# Reshaping a minibinder against a rhodanese domain

The surface covered by this binder is a patch of helices and loops, with hydrophobic side chains in the middle and charged and polar groups around the rim. It belongs to a rhodanese domain-containing protein from a Marinimicrobia bacterium. All structures and binding effects described here are computed, and none is measured.

Target sequence: MFKKKAYFKCISITEAKAVIKSKNAAFVDIRDESSFSNSHIPNAIHLTKNNMDSFLKNKNKYDHLIVYCYHGILSRDAAEFFIKQGFKNVYSLNGGFSEYAQTQTELQRNNEAKEIL

Starting binder, a helical miniprotein of 82 residues: MREEREFREVEELAERLSPENREEFREALEGAREFLERYVRERRRAGSEDERQMVKEMENILEWEFVTLRTKIEEALEEEAQ

Predicted structure:
């Protein structure tokens, strides 16, 4: 008999905006350094091999982790890893940074359109 | 390939454990092997920028998996040696 109970959730940008308002919630960016430096979700933790050990030792600091990559695929594997390490609530951001960036561009256009009127 | 050699080193460490403790790592080692095999396939096939970015993200996850497994196995080996 096998059993695996630890699960992460795949969530939308809209759901992530609600989750990030929770106590001890953080975005975790798993992309490479050049991608992160170019643009990232505000206040995201850039997780690298240089800070991974410290991050894992401080897992109790976080109640909610929203993990993202560029397209929302590898963040699922990363979320599974964090569940195995004992993090409490772990989420993978559907569409990754790519969809996040599209959403931000859309909001900016809508705000500019309202000002014209 | 370096990642395959690194994983084999982790497997060799786990083989030194008692059968009971080795069994505790079975699922984690199987999961790591499956991810490594996926990484090898994706690295060989990667041609586009998106695919190369994906491979870089997979490399990070592999490094995390190997370090974590090695640390836990070494702790278990040290406990057994007391």
């Amino acid at each position: 008999m096998f059993k695996k109970k630890a699960y992460f959730k795949c969530i939308s940008i809209t759901e992530a905006k609600a989750v990030i308002k929770s106590k001890n919630a953080a975005f975790v960016d798993i992309r490479d350094e050049s991608s992160f430096s170019n643009s990232h979700i505000p206040n995201a933790i850039h997780l690298t091999k240089n800070n991974m050990d410290s991050f894992l030792k401080n897992k109790n600091k976080y109640d909610h982790l929203i993990v993202y990559c560029y397209h929302g695929i590898l963040s699922r594997d990363a979320a599974e890893f964090f569940i195995k390490q004992g993090f409490k609530n772990v989420y993978s951001l559907n569409g990754g940074f790519s969809e996040y960036a599209q959403t931000q561009t859309e909001l900016q256009r809508n705000n500019e359109a309202k000002e014209i009127l | 390939m370096r990642e395959e050699r690194e994983f084999r080193e982790v497997e060799e460490l786990a083989e030194r454990l008692s059968p009971e403790n080795r069994e505790e790592f079975r699922e984690a080692l199987e999961g790591a092997r499956e991810f490594l095999e996926r990484y090898v396939r994706e690295r060989r096939r990667a041609g586009s920028e998106d695919e190369r970015q994906m491979v870089k993200e997979m490399e990070n996850i592999l490094e995390w998996e190997f370090v974590t497994l090695r640390t836990k196995i070494e702790e278990a080996l040290e406990e057994e040696a007391q």

The binder's third helix supplies most of the starting interface. Its M54, M58 and I61 gather around target L74, while W64, E65 and T68 meet target F81 and E57 hydrogen-bonds to the backbone of target Y70. From the second helix, F35 rests against target L74 and D77, and R38 forms a salt bridge with that aspartate.

Each variant is built on the reference, the best design so far, and compared with it. Mutations are always in the binder, and target residues are labelled as such.

## 1. I61V, E65P, T68A, K72R

This variant comes out behind the starting design in the prediction. The shorter V61 only grazes target L74, and R72 loses the lysine's hydrogen bond to target Q85. P65 and A68 still meet target F81, but proline lacks the backbone NH that a helix needs and may distort this one. The starting design remains the reference.

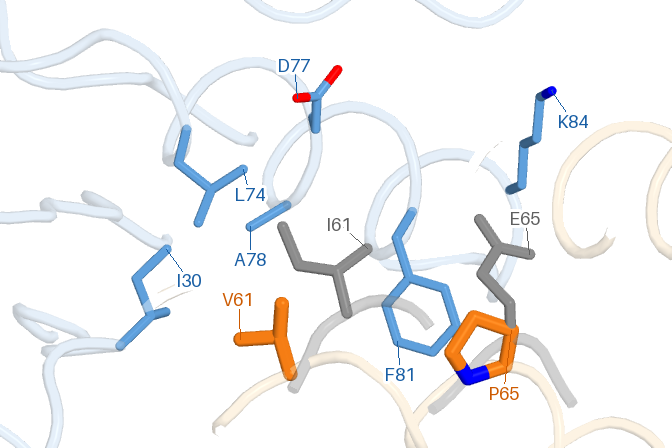
I61V and E65P near target I30, L74 and F81, with old side chains in gray, new ones in orange and target residues in blue. Only one of the repeated predictions is pictured each time, with dashes for its possible hydrogen bonds; the text goes by what most predictions agree on, which may be fewer bonds.

## 2. E27P, F35G, N60R, I61W

Computed binding goes down sharply, and the binder can no longer be placed reliably. Glycine removes the ring that covered target L74 and D77, while tryptophan demands much more room than I61 did beside target L74. Proline and glycine may also weaken the second helix. Nothing is carried forward.

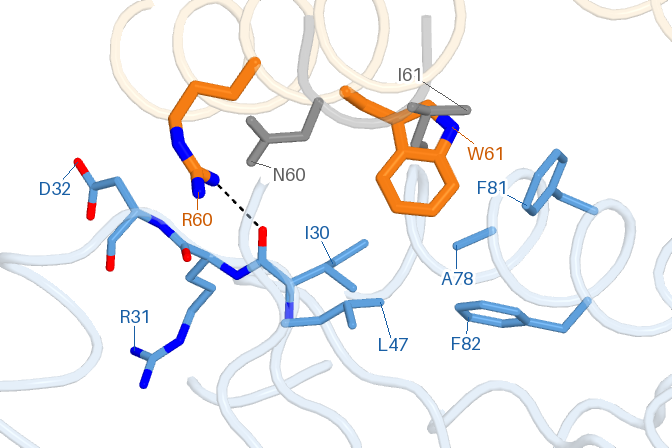
I61W and N60R, with target I30, R31, L47 and F81.

## 3. E11L, G31D, W64L

By the score, this variant is far superior. In the second helix, D31 makes a salt bridge to target K84 where glycine had no steady contact, and E27 now pairs with the same lysine. In the third, L64 keeps the tryptophan's contacts with target L47 and M52, trading target I30 and F81 for T48. L11 has no lasting contact.

The smaller leucine may let the helix settle differently: N60 gains a hydrogen bond to the backbone of target L47 and I61 reaches target I30, although K56 loses its salt bridge to target D32. The credit cannot be divided, and all three mutations enter the new reference.

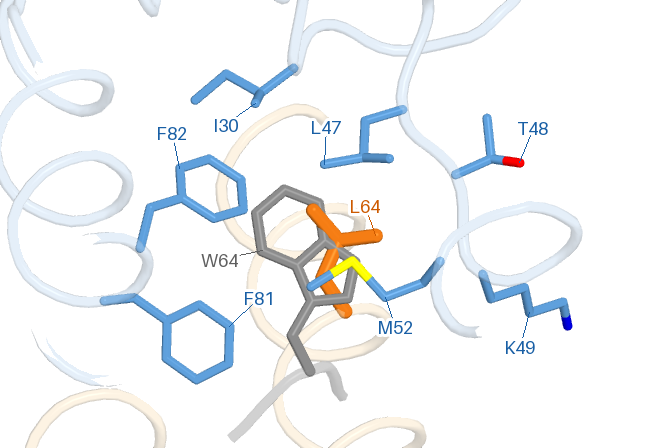
W64L among target I30, L47, T48, M52 and F81.

## 4. D50N, E57D, L64V, K72R

Together, these mutations are expected to hurt. D57 gives up the glutamate's hydrogen bond to the backbone of target Y70. It bonds to the backbone of target D32 instead, bringing like charges close together. V64 retains the leucine's partners, R72 still bonds to target Q85, and N50 loses only a faint contact with target H71. Position 57 is thus a plausible source of the loss, and the reference stands.

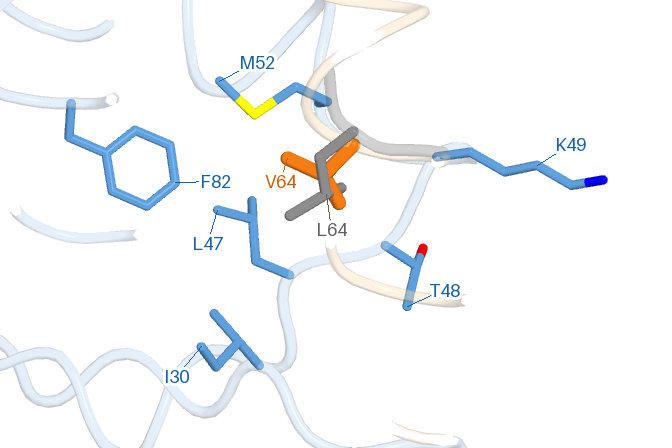
L64V beside target L47, T48, M52 and F82.

## 5. F35R, N60W, E65M

The variant falls far behind in the prediction, with no dependable binding arrangement. N60 was hydrogen-bonding to the backbone of target I30 and L47, a job poorly suited to bulky tryptophan. R35 brings a charge to the site beside hydrophobic target L74, and M65 replaces the glutamate against target F81. Their separate effects are unknown, and the set is dropped.

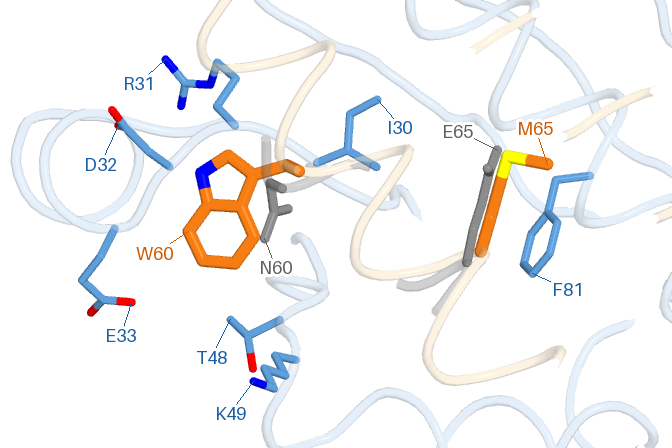
N60W and E65M, with target I30, R31, T48 and F81.

## 6. E27R, K56L, E57L

This variant is much inferior by the score, and its position on the target is uncertain. R27 puts a positive charge where glutamate paired with target K84. L56 removes the positive charge beside target D32, and the L57 side chain cannot hydrogen-bond to the backbone of target Y70. Lost polar complementarity is a likely explanation. The reference is unchanged.

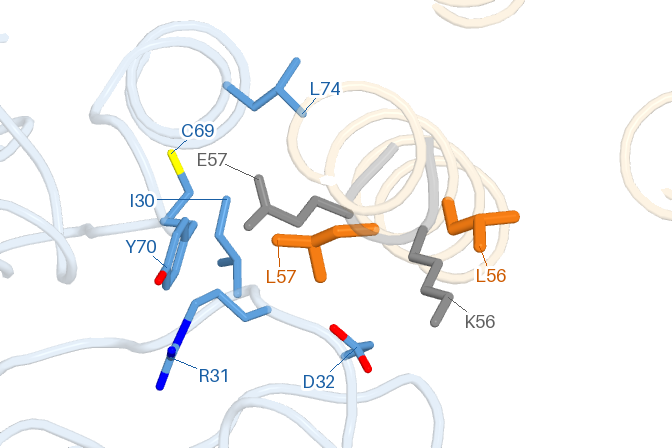
E57L and K56L laid onto the reference pose, near target R31, D32 and Y70.

## 7. D31E, E57I, I61V

A steep fall in computed binding follows, leaving no trustworthy placement. E31 preserves the charge that faced target K84, though with a longer reach. I57 removes the hydrogen-bonding group at target Y70, and V61 offers less bulk to target I30 and L74. These last two changes may compound each other, since they sit one helical turn apart. None is kept.

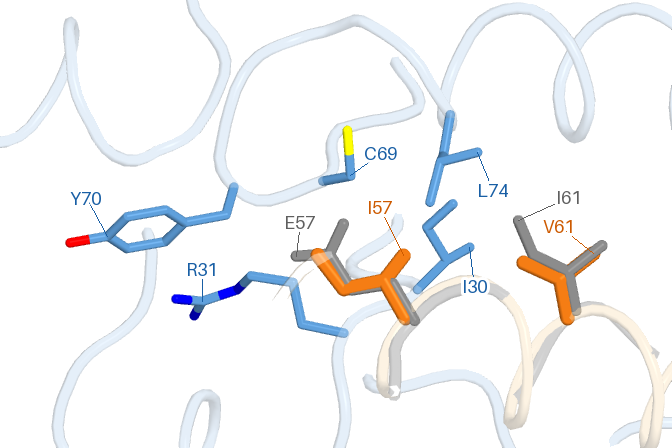
E57I and I61V overlaid on the reference pose, with target I30, R31, Y70 and L74.

## 8. F35Y

This single mutation is expected to hurt a great deal. The added hydroxyl hydrogen-bonds to target D77, but the ring loses its contact with target L74. Elsewhere, the salt bridge from E27 to target K84 disappears, while that from K56 to target D32 returns.

Accommodating the hydroxyl may shift the binder off its hydrophobic seat, a reminder that a new hydrogen bond can cost more than it gains. The reference keeps F35.

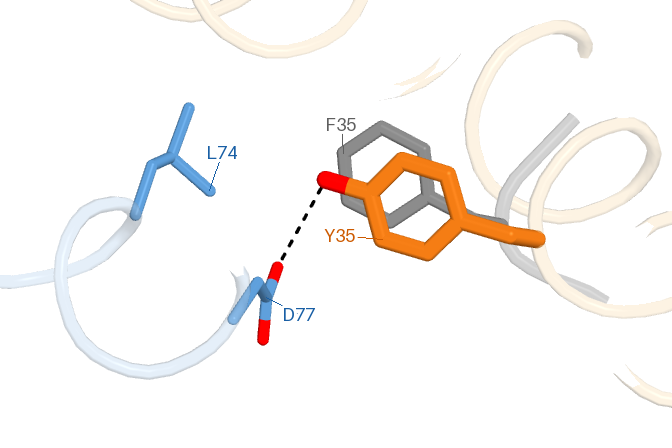
F35Y next to target L74 and D77.

## 9. E65M

Computed binding goes up. Both residues lie against target F81, but methionine offers the aromatic ring a flexible, uncharged partner, which probably avoids the cost of partly burying a carboxylate. K72 also gains a hydrogen bond to the backbone of target Q85, while T71 loses its packing against target D53.

M65 joins the reference. Its showing alone suggests that the loss in variant 5 came from F35R, N60W or both.

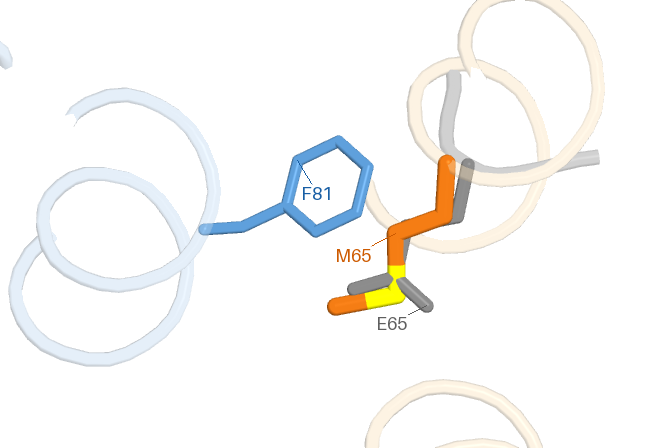
E65M against target F81.

## 10. Q53L, M58W, L64N, V67N

The prediction puts this variant far behind and cannot settle on how it binds. L53 cannot make the glutamine's hydrogen bonds to target D32 and S35, and W58 may crowd target L74. The asparagines replace the hydrophobic L64 and V67, which both covered target M52. Polarity is thus reversed at several sites that seemed well matched, and the variant is discarded.

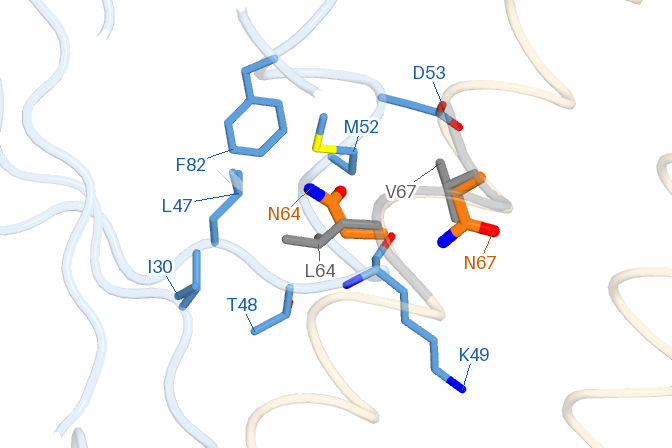
L64N and V67N placed on the reference pose, near target L47, K49 and M52.

## 11. K56I, I61V, T71V, K72F

These mutations make the design far inferior by the score. V71 and F72 both touch target L56, but the hydrogen bonds from T71 to target D53 and from K72 to target Q85 are gone. I56 stays beside target D32 without a complementary charge, and V61 only brushes target I30 and L74. Extra hydrophobic contact at the rim apparently cannot offset these losses. The reference holds.

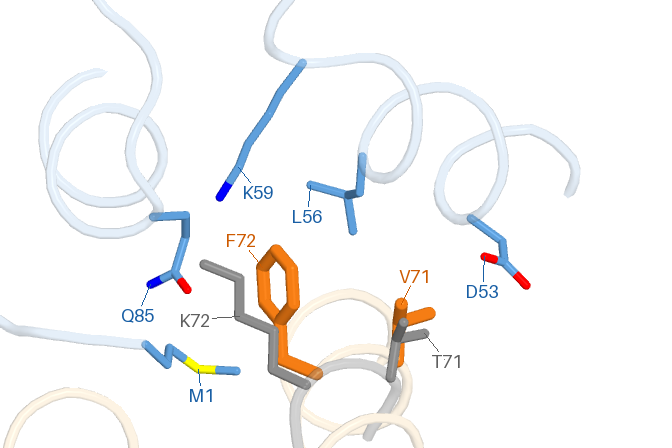
K72F and T71V, with target D53, L56, K59 and Q85.

## 12. A28L, E57K, L64S, K72T

Computed binding drops heavily, and no convincing complex emerges. K57 places a positive charge where glutamate lay against target R31. S64 withdraws most of the hydrophobic surface facing target L47 and M52, and T72 may be too short to reach target Q85. L28 adds bulk where alanine just brushed that glutamine. All four are set aside.

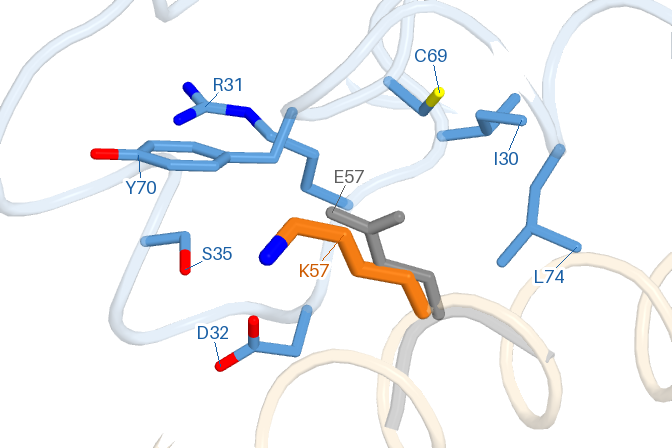
E57K superimposed on the reference pose, near target R31, D32 and Y70.

## 13. R52K

The variant comes out about level with the reference in the prediction. Neither side chain has a steady target contact and the charge is conserved, so little change is to be expected. R52 stays.

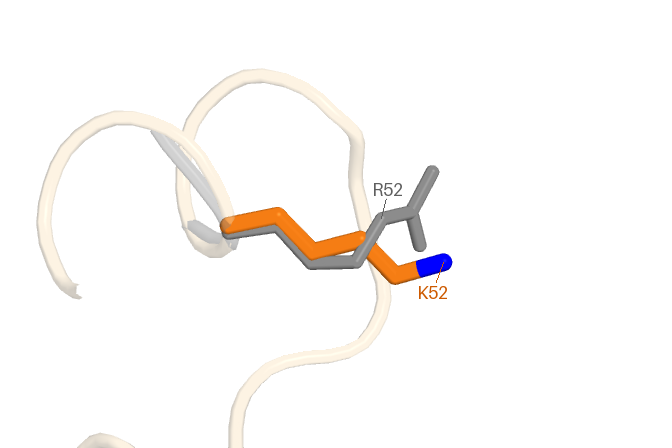
R52K, with no target residue close enough to be drawn.

## 14. D50H, E57A, I61V, E63I

This combination is expected to hurt considerably. A57 touches target R31 and Y70 but loses the backbone hydrogen bond. V61 exchanges target I30 for A78, and Q53 lets go of target D32 and S35, suggesting that the helix shifts. I63 adds contact with target M52, while H50, like the aspartate, hardly meets target H71. The reference is retained.

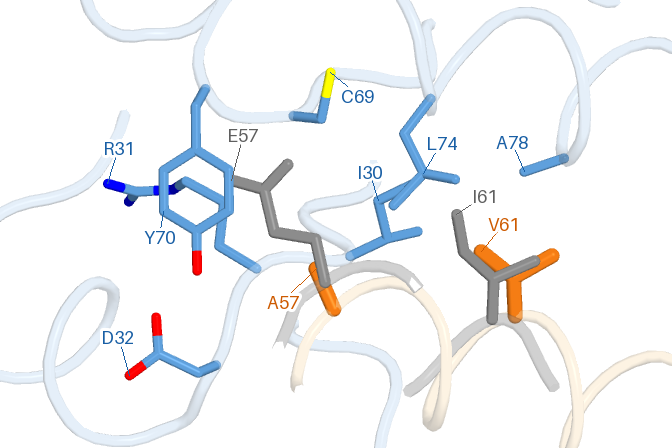
E57A and I61V among target I30, R31, Y70, L74 and A78.

## 15. D31N, M54E, A76V

Here computed binding goes down. Neutral N31 cannot keep the salt bridge to target K84. E54 still meets target L74, but now brings a charge to that hydrophobic side chain, and V76 has no steady contact. Either interface change could explain the loss, and no mutation is adopted.

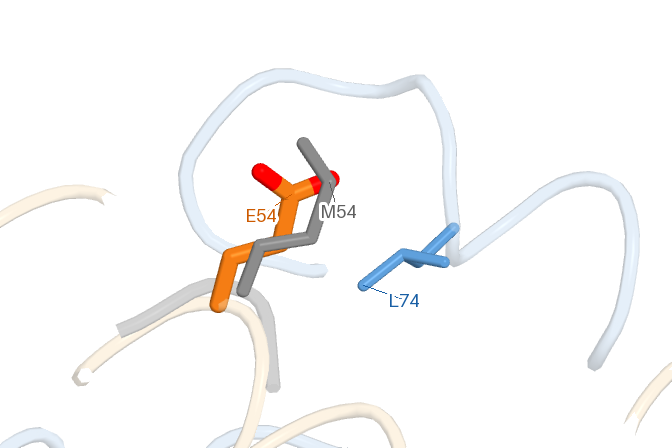
M54E beside target L74.

## 16. E57A, E63Q, L69G

The variant is inferior by the score. A57 loses the glutamate's contacts with target R31 and Y70, while Q53 turns from target D32 and S35 to bond with Y70, perhaps compensating in part. Q63 moves from target K49 to M52. G69 makes no lasting contact but may loosen the helix. The reference stays as it is.

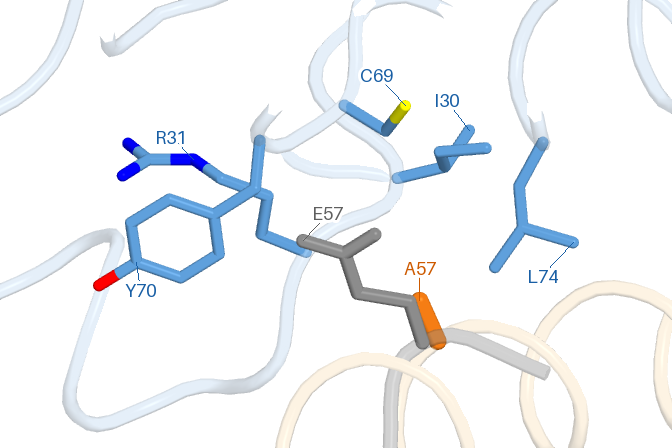
E57A near target R31, C69, Y70 and L74.

## 17. Q53D, K56E, N60D, L64W

This variant lands far behind in the prediction, without a reliable docking position. D53 and E56 put negative charges where the binder met target D32. D60 cannot donate a side-chain hydrogen bond to backbone carbonyls as asparagine can. W64 restores the starting residue, which did permit a modelled complex, so charge repulsion is the stronger suspect. Nothing carries over.

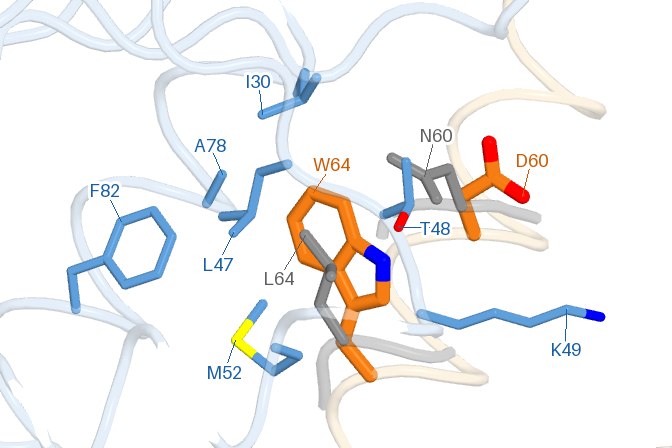
L64W and N60D, with target I30, L47, T48 and M52.

## 18. F35M, E59R, M65Q, K72Q

With these mutations, the design comes out ahead in the prediction. M35 keeps contact with both target L74 and D77, where tyrosine had lost the leucine. Q65 remains an uncharged partner for target F81. Q72 keeps a hydrogen bond to target Q85, giving up the one to its backbone, and removes a positive charge near target K59.

R59 has no steady contact, while D50 gains a hydrogen bond to target H71. Relief of repulsion may contribute, but no mutation is isolated. All four are carried forward.

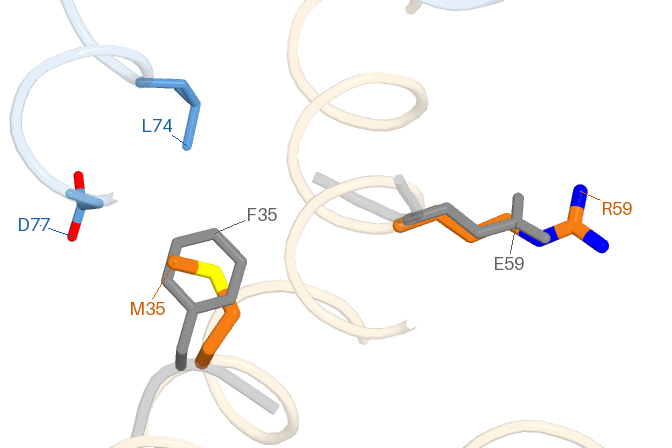
F35M and E59R, with target L74 and D77.

## What this target wants from a binder

Variant 18 is the best design overall, far superior to the start by the score and with a confidently predicted interface. Its net mutations are E11L, G31D, F35M, E59R, W64L, E65Q and K72Q.

Final binder: MREEREFREVLELAERLSPENREEFREALEDAREMLERYVRERRRAGSEDERQMVKEMRNILELQFVTLRTQIEEALEEEAQ

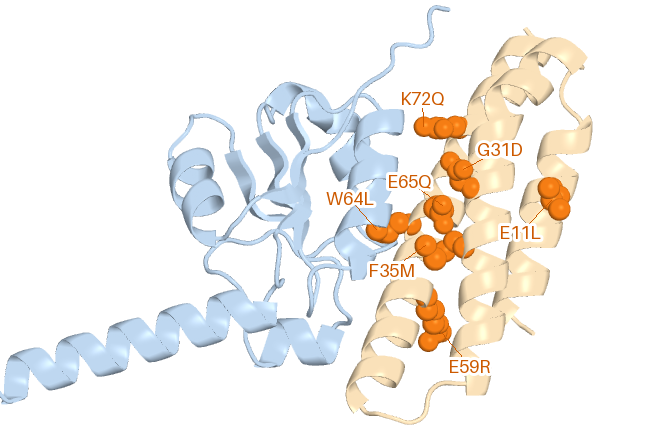
The final complex, with the target in pale blue, the binder in pale orange and side chains that differ from the start as orange spheres.

The predictions favor a hydrophobic center made of medium-sized side chains. Binder M35, M54, M58 and I61 surround target L74, and L64 and V67 cover target M52. Position 35 accepts phenylalanine or methionine, and position 65 appears to prefer an uncharged residue against target F81.

Around that center, they favor matched polar groups: acidic E27 and D31 at target K84, R38 at target D77, and Q53 and K56 at target D32. Binder E57 and N60 hydrogen-bond to the target's loop backbone, while D50, T71 and Q72 bond to target H71, D53 and Q85, respectively.

The clearest thing to avoid is tyrosine at binder position 35. Every variant that replaces E57, N60 or I61 also falls behind in the prediction, though always with other mutations present. With the same caution, the predictions argue against acids facing target D32, bases facing target R31 or K84, small polar residues at binder position 64, and proline or glycine within the binding helices.